The target was an acyl carrier protein from Paenibacillus.

Target sequence: MEITVESRMREIFKSYSVVMSEEELDTPLDELWGVDSITHVQILTTIAQEYNFKITDEDFLFSDLTTFNNIVVFVKQKSA

Starting antibody Fv, with heavy (HC) and light (LC) chains each numbered sequentially: VH: EVKLHQSGAELVNPGASVKISCKAPGYLFIFLTIEWVKQRPGHGLEWIGEINVLSGKTNYNEKFKDKATFTADTSSNTAYMQLSSLTSDDSAVYYCAKQFMDYWGQGTTVTVSS VL: DIELTQSPSSMYASLGERVTITCKASQDIENLLNWFQQKPGKSPKTLIYHAAYLFDGVPSRFSGSGSGQDYSLIISSLEFEDMGIYYCLQSFDLIDTFGGGTKLELK

The predicted pose of the binder on its target:
């Protein structure tokens, strides 16, 4: 059975000390305890490396990469 | 392959401090959370805590919050753990590991003389 | 803290035998459990991550199973090189915890 995107991303977030309740999956990362802009970039970069894609300037402009759930949708789209 | 290289064995007096280093590849370092683990004979593995090497944020196991201090130096791609007020209970092998615990350093033996 | 109870604490097994080592968590850890092998004088080596996935270079005789609170490491046919101590680790919450270890010795 494959690891779901959601489950693997929770592991990646946790590896940067970000653990979220179910209600926090739609909370902007800059509102979560322990997530600053450095950590946000580390998380996104690690995800991109894990799933073998690049995050372009266009992605930052037009994709809402500010919540866990939005990032999950983005990863699924890039991996499709 | 991720290689973490730790500093060598230490023989130290009770009450002293020791600083253990963990060097990582430069291309990887700024993305690391470094985990620190203690292993005493007969006690298995104990998680000491972790440091995000770029942000400097730390999490400590409560048992070690007054014993261990983590730092990191991005210019040398090296993370450090300082152990203070050493006693015989601090005699152990100490490991650094990459987040996910997927790659481990070779271990650093600390022996606190009696 | 999340407690991990590993069983057995030690065991003897014969070459070619199927070996099962268990790890029980004090709460649901959603498959965020790793297995490690440690040989004398060496660093731990990752065998299994995310409960069931083999780490690169790990022989296929190793497998992991389980969910929720109950996890197992299985060696389908024991080889001499498999002797050592096995640990589970949970990484579900911010505080990581190891199981107490299982020492595997040749009978």
């Amino acid at each position: 059975m494959e690891i779901t995107v959601e489950s693997r991303m929770r592991e990646i977030f946790k590896s940067y000390s970000v653990v979220m309740s179910e209600e926090e999956l739609d909370t902007p990362l800059d509102e979560l305890w322990g997530v600053d802009s450095i950590t946000h970039v580390q998380i996104l970069t690690t995800i991109a490396q894990e799933y073998n894609f690049k995050i372009t300037d266009e992605d930052f402009l037009f994709s809402d990469l500010t919540t866990f759930n939005n990032i999950v949708v983005f990863v699924k789209q890039k991996s499709a | 392959e991720v290689k973490l290289h730790q500093s060598g064995a230490e023989l130290v007096n009770p009450g002293a401090s020791v600083k253990i280093s963990c060097k990582a590849p430069g291309y990887l370092f700024i993305f690391l959370t470094i985990e620190w683990v203690k292993q005493r004979p007969g006690h298995g593995l104990e998680w000491i805590g972790e440091i995000n090497v770029l942000s400097g944020k730390t999490n400590y196991n409560e048992k070690f919050k007054d014993k261990a201090t983590f730092t990191a130096d991005t210019s040398s791609n090296t993370a450090y753990m300082q152990l203070s007020s050493l006693t015989s209970d601090d005699s152990a092998v100490y490991y650094c590991a990459k987040q996910f615990m997927d790659y481990w350093g070779q271990g650093t033996t600390v022996t606190v003389s009696s | 803290d999340i407690e991990l109870t590993q069983s057995p604490s030690s065991m003897y097994a014969s070459l070619g035998e199927r070996v099962t080592i268990t790890c029980k968590a004090s709460q649901d850890i959603e498959n965020l459990l790793n297995w490690f092998q440690q040989k004398p004088g060496k660093s731990p080596k990752t065998l299994i991550y995310h409960a069931a996935y083999l780490f690169d270079g790990v022989p296929s005789r190793f497998s992991g199973s389980g969910s929720g609170q109950d996890y197992s490491l299985i060696i389908s046919s024991l080889e001499f090189e498999d002797m050592g101590i096995y640990y589970c680790l949970q990484s579900f919450d911010l505080i990581d915890t190891f199981g107490g270890g299982t020492k595997l010795e040749l009978k």

All structures and outcomes here come from computational prediction, not from measurement.

## Design 1: LC positions 32 and 49

LC L32R and Y49W together were predicted to destabilize the complex severely. In the parent, here the starting antibody, LC Leu32 in CDR-L1 rested against target Glu11, and the framework residue LC Tyr49 against target Ile3. The mutant could not be placed reliably on the target. The two larger side chains may have crowded this surface, but neither could be blamed alone. Both were discarded.

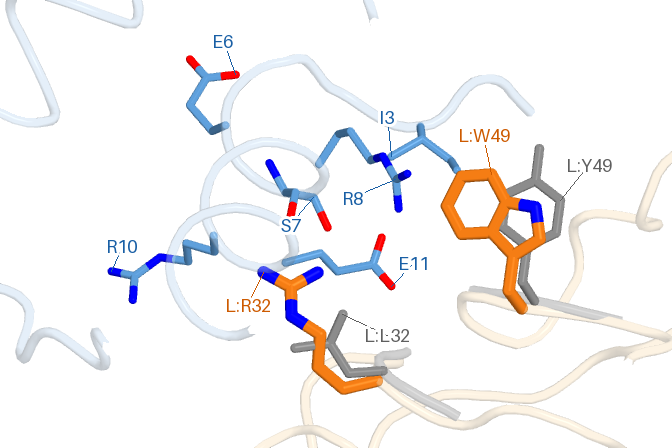
LC L32R and Y49W laid onto the parent's pose near target Ile3 and Glu11, with old side chains gray, new ones orange and target residues blue. These views use one predicted model apiece and draw its polar contacts as dashes; the description keeps to bonds found in a majority of the models.

## Design 2: HC position 57

With HC K57I, computed binding went down sharply. HC Lys57, in CDR-H2, had lain against target Gly34, and with isoleucine there the prediction settled on no dependable arrangement. That one contact did little to explain so large an effect. The parent was unchanged.

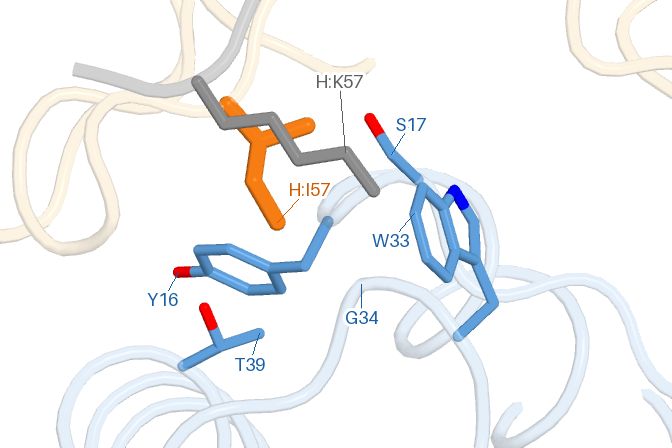
HC K57I laid onto the parent's pose near target Tyr16, Trp33 and Gly34.

## Design 3: CDR-H2 and CDR-L1

Combining HC E50W, HC L54Y and LC E30Y gave a better predicted binder. HC position 50 traded a hydrogen bond to target Ser17 for packing against Ser15. HC position 54 left target Ile38 for Gln42 and Thr45, while LC position 30, previously without a stable partner, reached target Arg10.

The pose shifted as well. HC Ile30, Phe31 and Thr33 lost hydrogen bonds, but Phe31 gained contact with target Gln49 and HC Asn52 bonded to the backbone of target Ser15. Broad aromatic rings plausibly covered the helical surface better, although their separate contributions were unresolved. This design became the parent.

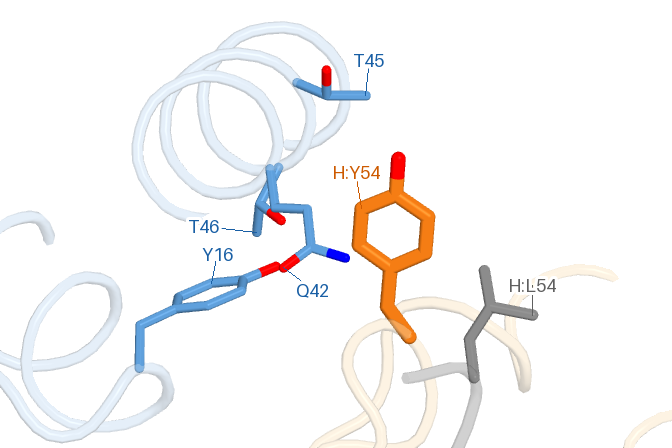
HC L54Y near target Gln42 and Thr45, with the old binder laid onto the new pose.

## Design 4: HC position 52

The modelled interface deteriorated greatly with HC N52G. The asparagine had hydrogen-bonded to both the backbone and side chain of target Ser15 and leaned on Tyr16, whereas glycine only grazed Ser15. Nearby, HC Tyr54 lost target Gln42 and Thr45, and a new bond from HC Ser55 to the Ser15 backbone did not compensate. The asparagine's amide, which can both donate and accept hydrogen bonds, probably anchored CDR-H2. It was retained.

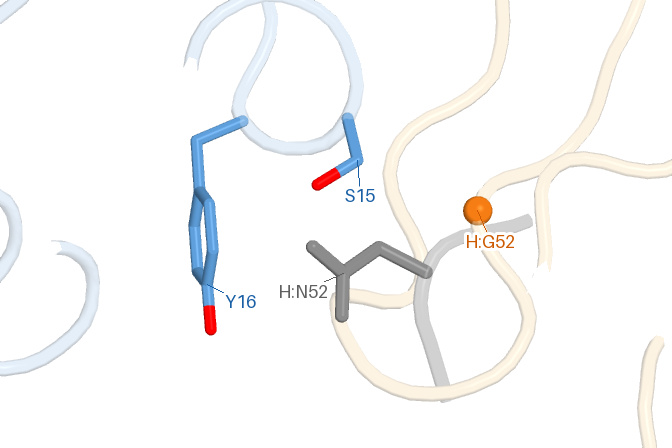
HC N52G beside target Ser15 and Tyr16.

## Design 5: HC positions 28 and 59

HC L28Y with N59Q came out level with the parent in the prediction. Tyrosine at 28 only brushed target Gln49, as leucine had, and the longer glutamine at 59 just reached target Ser17. LC Tyr53 lost target Met1. Both mutated positions seemed too peripheral in this pose for extra length to matter, and neither mutation was kept.

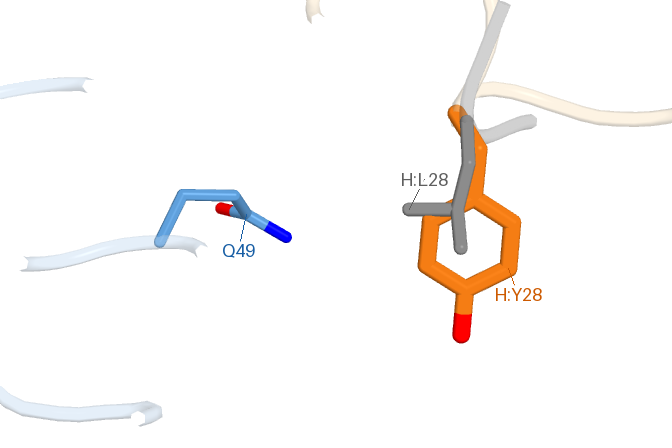
HC L28Y beside target Gln49.

## Design 6: HC position 57

HC K57I, now made on the Design 3 parent, was predicted to stabilize the complex. In the shifted pose, position 57 faced target Tyr16 instead of Gly34, and both lysine and isoleucine touched it. A branched hydrocarbon may have suited that ring better than a flexible, charged chain. The contrast with Design 2 showed how strongly a mutation's effect could depend on its surroundings. Ile57 was carried forward.

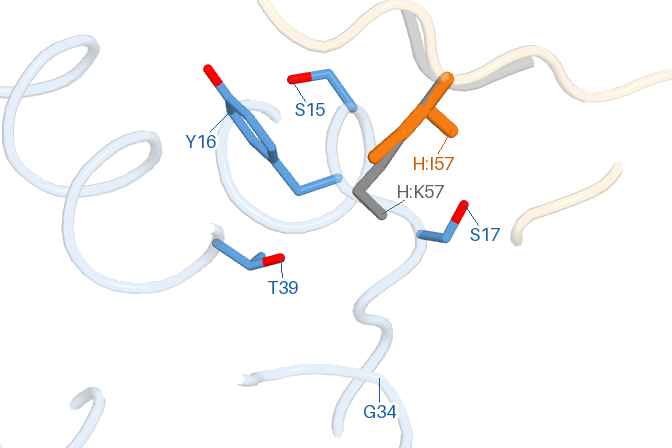
HC K57I among target Ser15, Tyr16, Gly34 and Thr39.

## Design 7: LC position 91

LC S91Y made a far poorer predicted binder. This CDR-L3 position kept its backbone hydrogen bond to target Lys14, and the tyrosine added a bond to Ser7 and contact with Glu11. However, LC Tyr49 lost both target Ile3 and its bond to Glu11, LC Tyr30 lost target Arg10, and HC Glu35 came close to the similarly charged target Glu11. The ring apparently won its contacts at its neighbors' expense, and serine stayed.

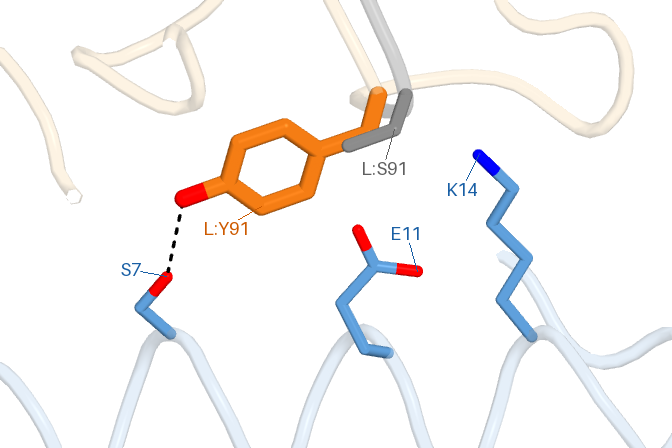
LC S91Y near target Ser7, Glu11 and Lys14.

## Design 8: CDR-L1 and CDR-L3

The combination of LC Y30P, S91R and L94F came out behind in the prediction. Arg91 formed a salt bridge with target Glu11, and Phe94 added target Trp33 to the Ser17 and Val19 contacts that leucine had made. Against that, Pro30 gave up the tyrosine's hold on target Arg10 and scarcely reached Glu22. LC Tyr49 again lost its bond to Glu11, and LC Phe92 and HC Phe31 each lost a contact. These losses seemed to outweigh the gains, and all three mutations were dropped.

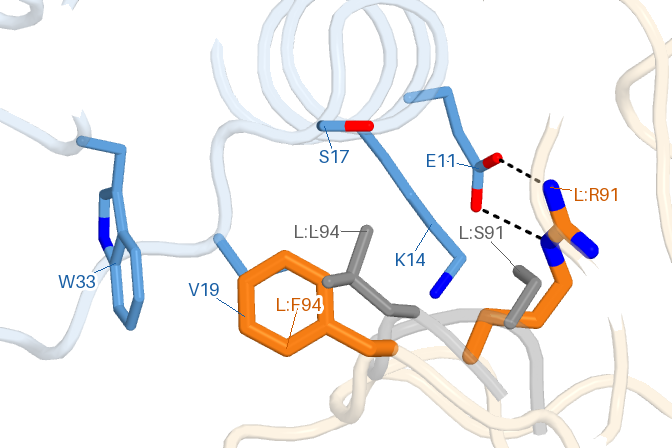
LC S91R and L94F near target Glu11, Lys14, Ser17, Val19 and Trp33.

## Design 9: LC positions 32 and 93

Computed binding went down with LC L32I and D93S. Leucine had spanned target Ser7, Arg10 and Glu11, but isoleucine, which branches closer to the backbone, met only Arg10. LC Tyr30 and Phe92 also lost contacts. Ser93 preserved the backbone bond to target Lys14, though it removed a negative charge near that lysine. Either mutation could have been responsible, and the parent stood.

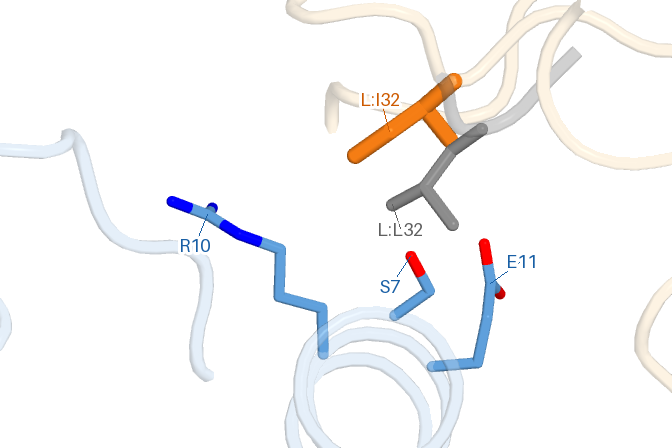
LC L32I near target Ser7, Arg10 and Glu11.

## Design 10: LC positions 53 and 95

The modelled interface improved with LC Y53F and I95T. In CDR-L2, Phe53 kept the tyrosine's contacts with target Glu2 and Ile3 and added Met1, while HC Phe31 picked up target Thr46. Neither residue at LC 95 engaged the target consistently. A ring without a hydroxyl may have suited the greasy Met1 and Ile3 side chains, but an indirect effect of Thr95 remained possible. Both mutations entered the parent.

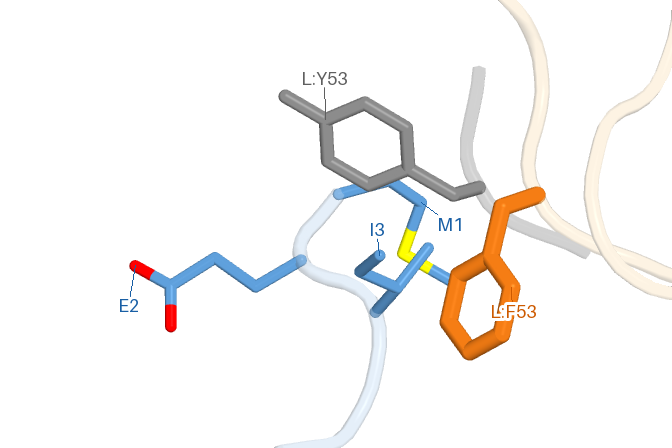
LC Y53F beside target Met1, Glu2 and Ile3.

## Design 11: HC positions 31 and 99

HC F31S plus Q99K was predicted to destabilize the complex greatly. In CDR-H1, Phe31 had covered target Thr45, Thr46 and Gln49, of which the small serine kept only Thr46. In CDR-H3, Gln99 had lightly touched target Glu11 and Ser15, whereas lysine pressed its positive charge close to target Lys14. Lost packing and charge repulsion were both plausible causes, and the pair was rejected.

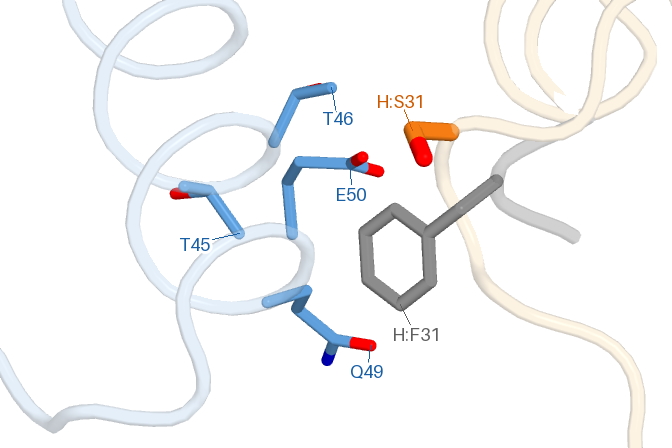
HC F31S near target Thr45, Thr46 and Gln49.

## Design 12: CDR-L1 and CDR-L2

With LC L32W, H50W and F53N, the design fell far behind in the prediction. In the parent, Leu32 touched target Arg10 and Phe53 covered the target's first three residues. His50 sat against target Ile3, Ser7 and Glu11, hydrogen-bonding to the last. No trustworthy pose emerged for the mutant, so the cause was uncertain, though two tryptophans may have been too bulky against this helix. None was kept.

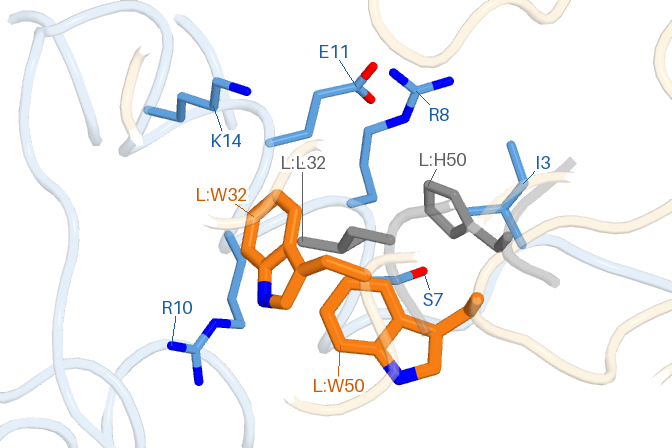
LC L32W and H50W near target Ile3, Ser7, Arg10 and Glu11.

## Design 13: HC position 55 and LC position 91

Pairing HC S55K with LC S91A sent computed binding steeply down. Lys55 kept the serine's contact with target Tyr16 and added a hydrogen bond to Thr39, while Ala91 retained the backbone bond to target Lys14. The only loss was between HC Phe31 and target Thr46, so the contacts did not account for a drop this large. Both serines remained.

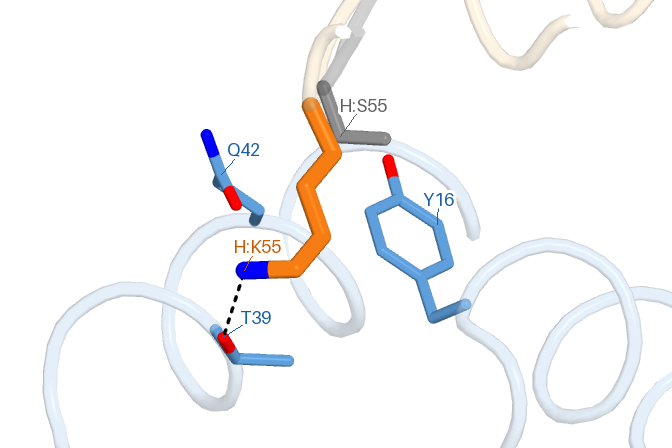
HC S55K near target Tyr16, Thr39 and Gln42.

## Design 14: HC positions 33 and 99

HC T33V and Q99D produced a better predicted binder. Valine touched target Ser15 more lightly than threonine had, and HC Phe100 gained contact with that serine. Asp99 exchanged the glutamine's faint contacts for an equally faint one with target Arg8. A negative charge may have suited the region around target Arg8 and Lys14, but Asp99 formed no salt bridge, and the two mutations were not separated. This became the parent.

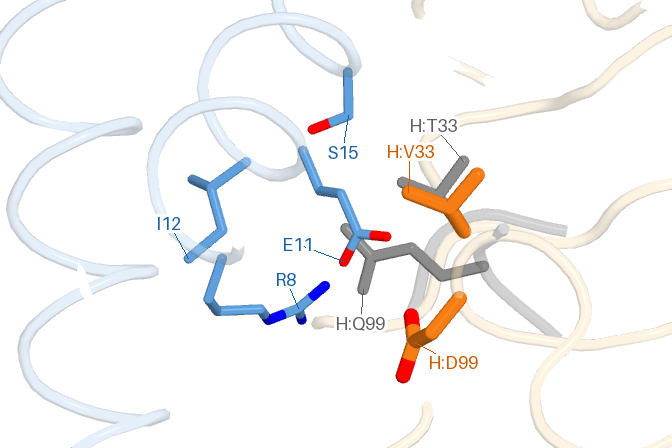
HC T33V and Q99D near target Arg8, Glu11 and Ser15.

## Design 15: HC positions 50 and 99, LC position 53

HC W50E, HC D99N and LC F53Q left computed binding essentially unchanged. HC Glu50 gave up the tryptophan's contact with target Ser15 but formed a salt bridge with Lys14, and HC Asn59 gained hydrogen bonds to target Lys14 and Ser17. Asn99 skimmed target Arg8 as aspartate had. Gln53 moved from the target's first three residues to Thr4, while LC Tyr49 and His50 lost target Ile3. Polar gains may have offset the lost packing. The parent was retained.

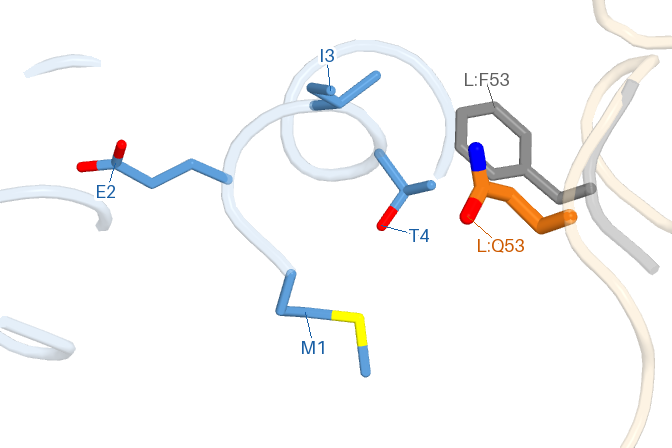
LC F53Q near target Met1, Glu2, Ile3 and Thr4.

## Design 16: LC positions 31 and 55

With LC N31F and F55E, the modelled interface neither improved nor deteriorated appreciably. Phe31 reached target Ile3, which asparagine had not, but LC Tyr49 and His50 lost that same residue, suggesting an exchange of partners. Position 55 had no lasting target contact in either form. A few contacts gained elsewhere brought no net benefit, and neither mutation was adopted.

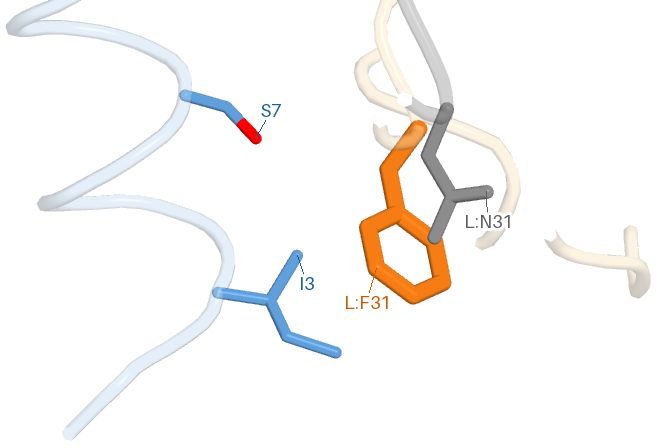
LC N31F near target Ile3 and Ser7.

## The final design

Design 14 was the best overall, a far better predicted binder than the start, with a confidently modelled interface. It carried HC T33V, E50W, L54Y, K57I and Q99D, and LC E30Y, Y53F and I95T.

Final sequences: VH: EVKLHQSGAELVNPGASVKISCKAPGYLFIFLVIEWVKQRPGHGLEWIGWINVYSGITNYNEKFKDKATFTADTSSNTAYMQLSSLTSDDSAVYYCAKDFMDYWGQGTTVTVSS VL: DIELTQSPSSMYASLGERVTITCKASQDIYNLLNWFQQKPGKSPKTLIYHAAFLFDGVPSRFSGSGSGQDYSLIISSLEFEDMGIYYCLQSFDLTDTFGGGTKLELK

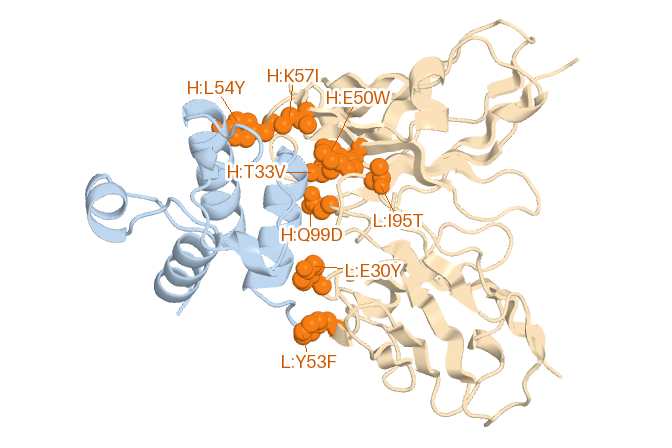
The final complex, with the target pale blue, the binder pale orange and side chains that differ from the start as orange spheres.

## What the predictions favored

The interface centered on the target helix from Ser7 to Tyr16. The clearest single-mutation evidence favored a hydrogen-bonding amide at HC 52 for target Ser15 and, in the shifted pose, a hydrophobic isoleucine at HC 57 for Tyr16. Target Lys14 took a salt bridge from LC Asp96 and backbone bonds from LC 91 and 93, while Glu11 was hydrogen-bonded by LC Tyr49 and His50. HC Trp50 and Phe100 covered Lys14 and Ser15, although glutamate at HC 50 was tolerated in one combination.

Around this center, the predictions favored aromatic side chains, though on evidence from combined mutations: HC Phe31 and Tyr54 on the target's Gln42 to Gln49 helix, LC Tyr30 on Arg10 and Glu22, and LC Phe53 on the N-terminus. They also favored keeping LC Leu32 and Ser91, since every design that replaced either fell behind. They argued against glycine at HC 52, a bulky ring at LC 91 and, less certainly, a positive charge at HC 99 beside target Lys14. New contacts that displaced established ones were no guarantee of better predicted binding.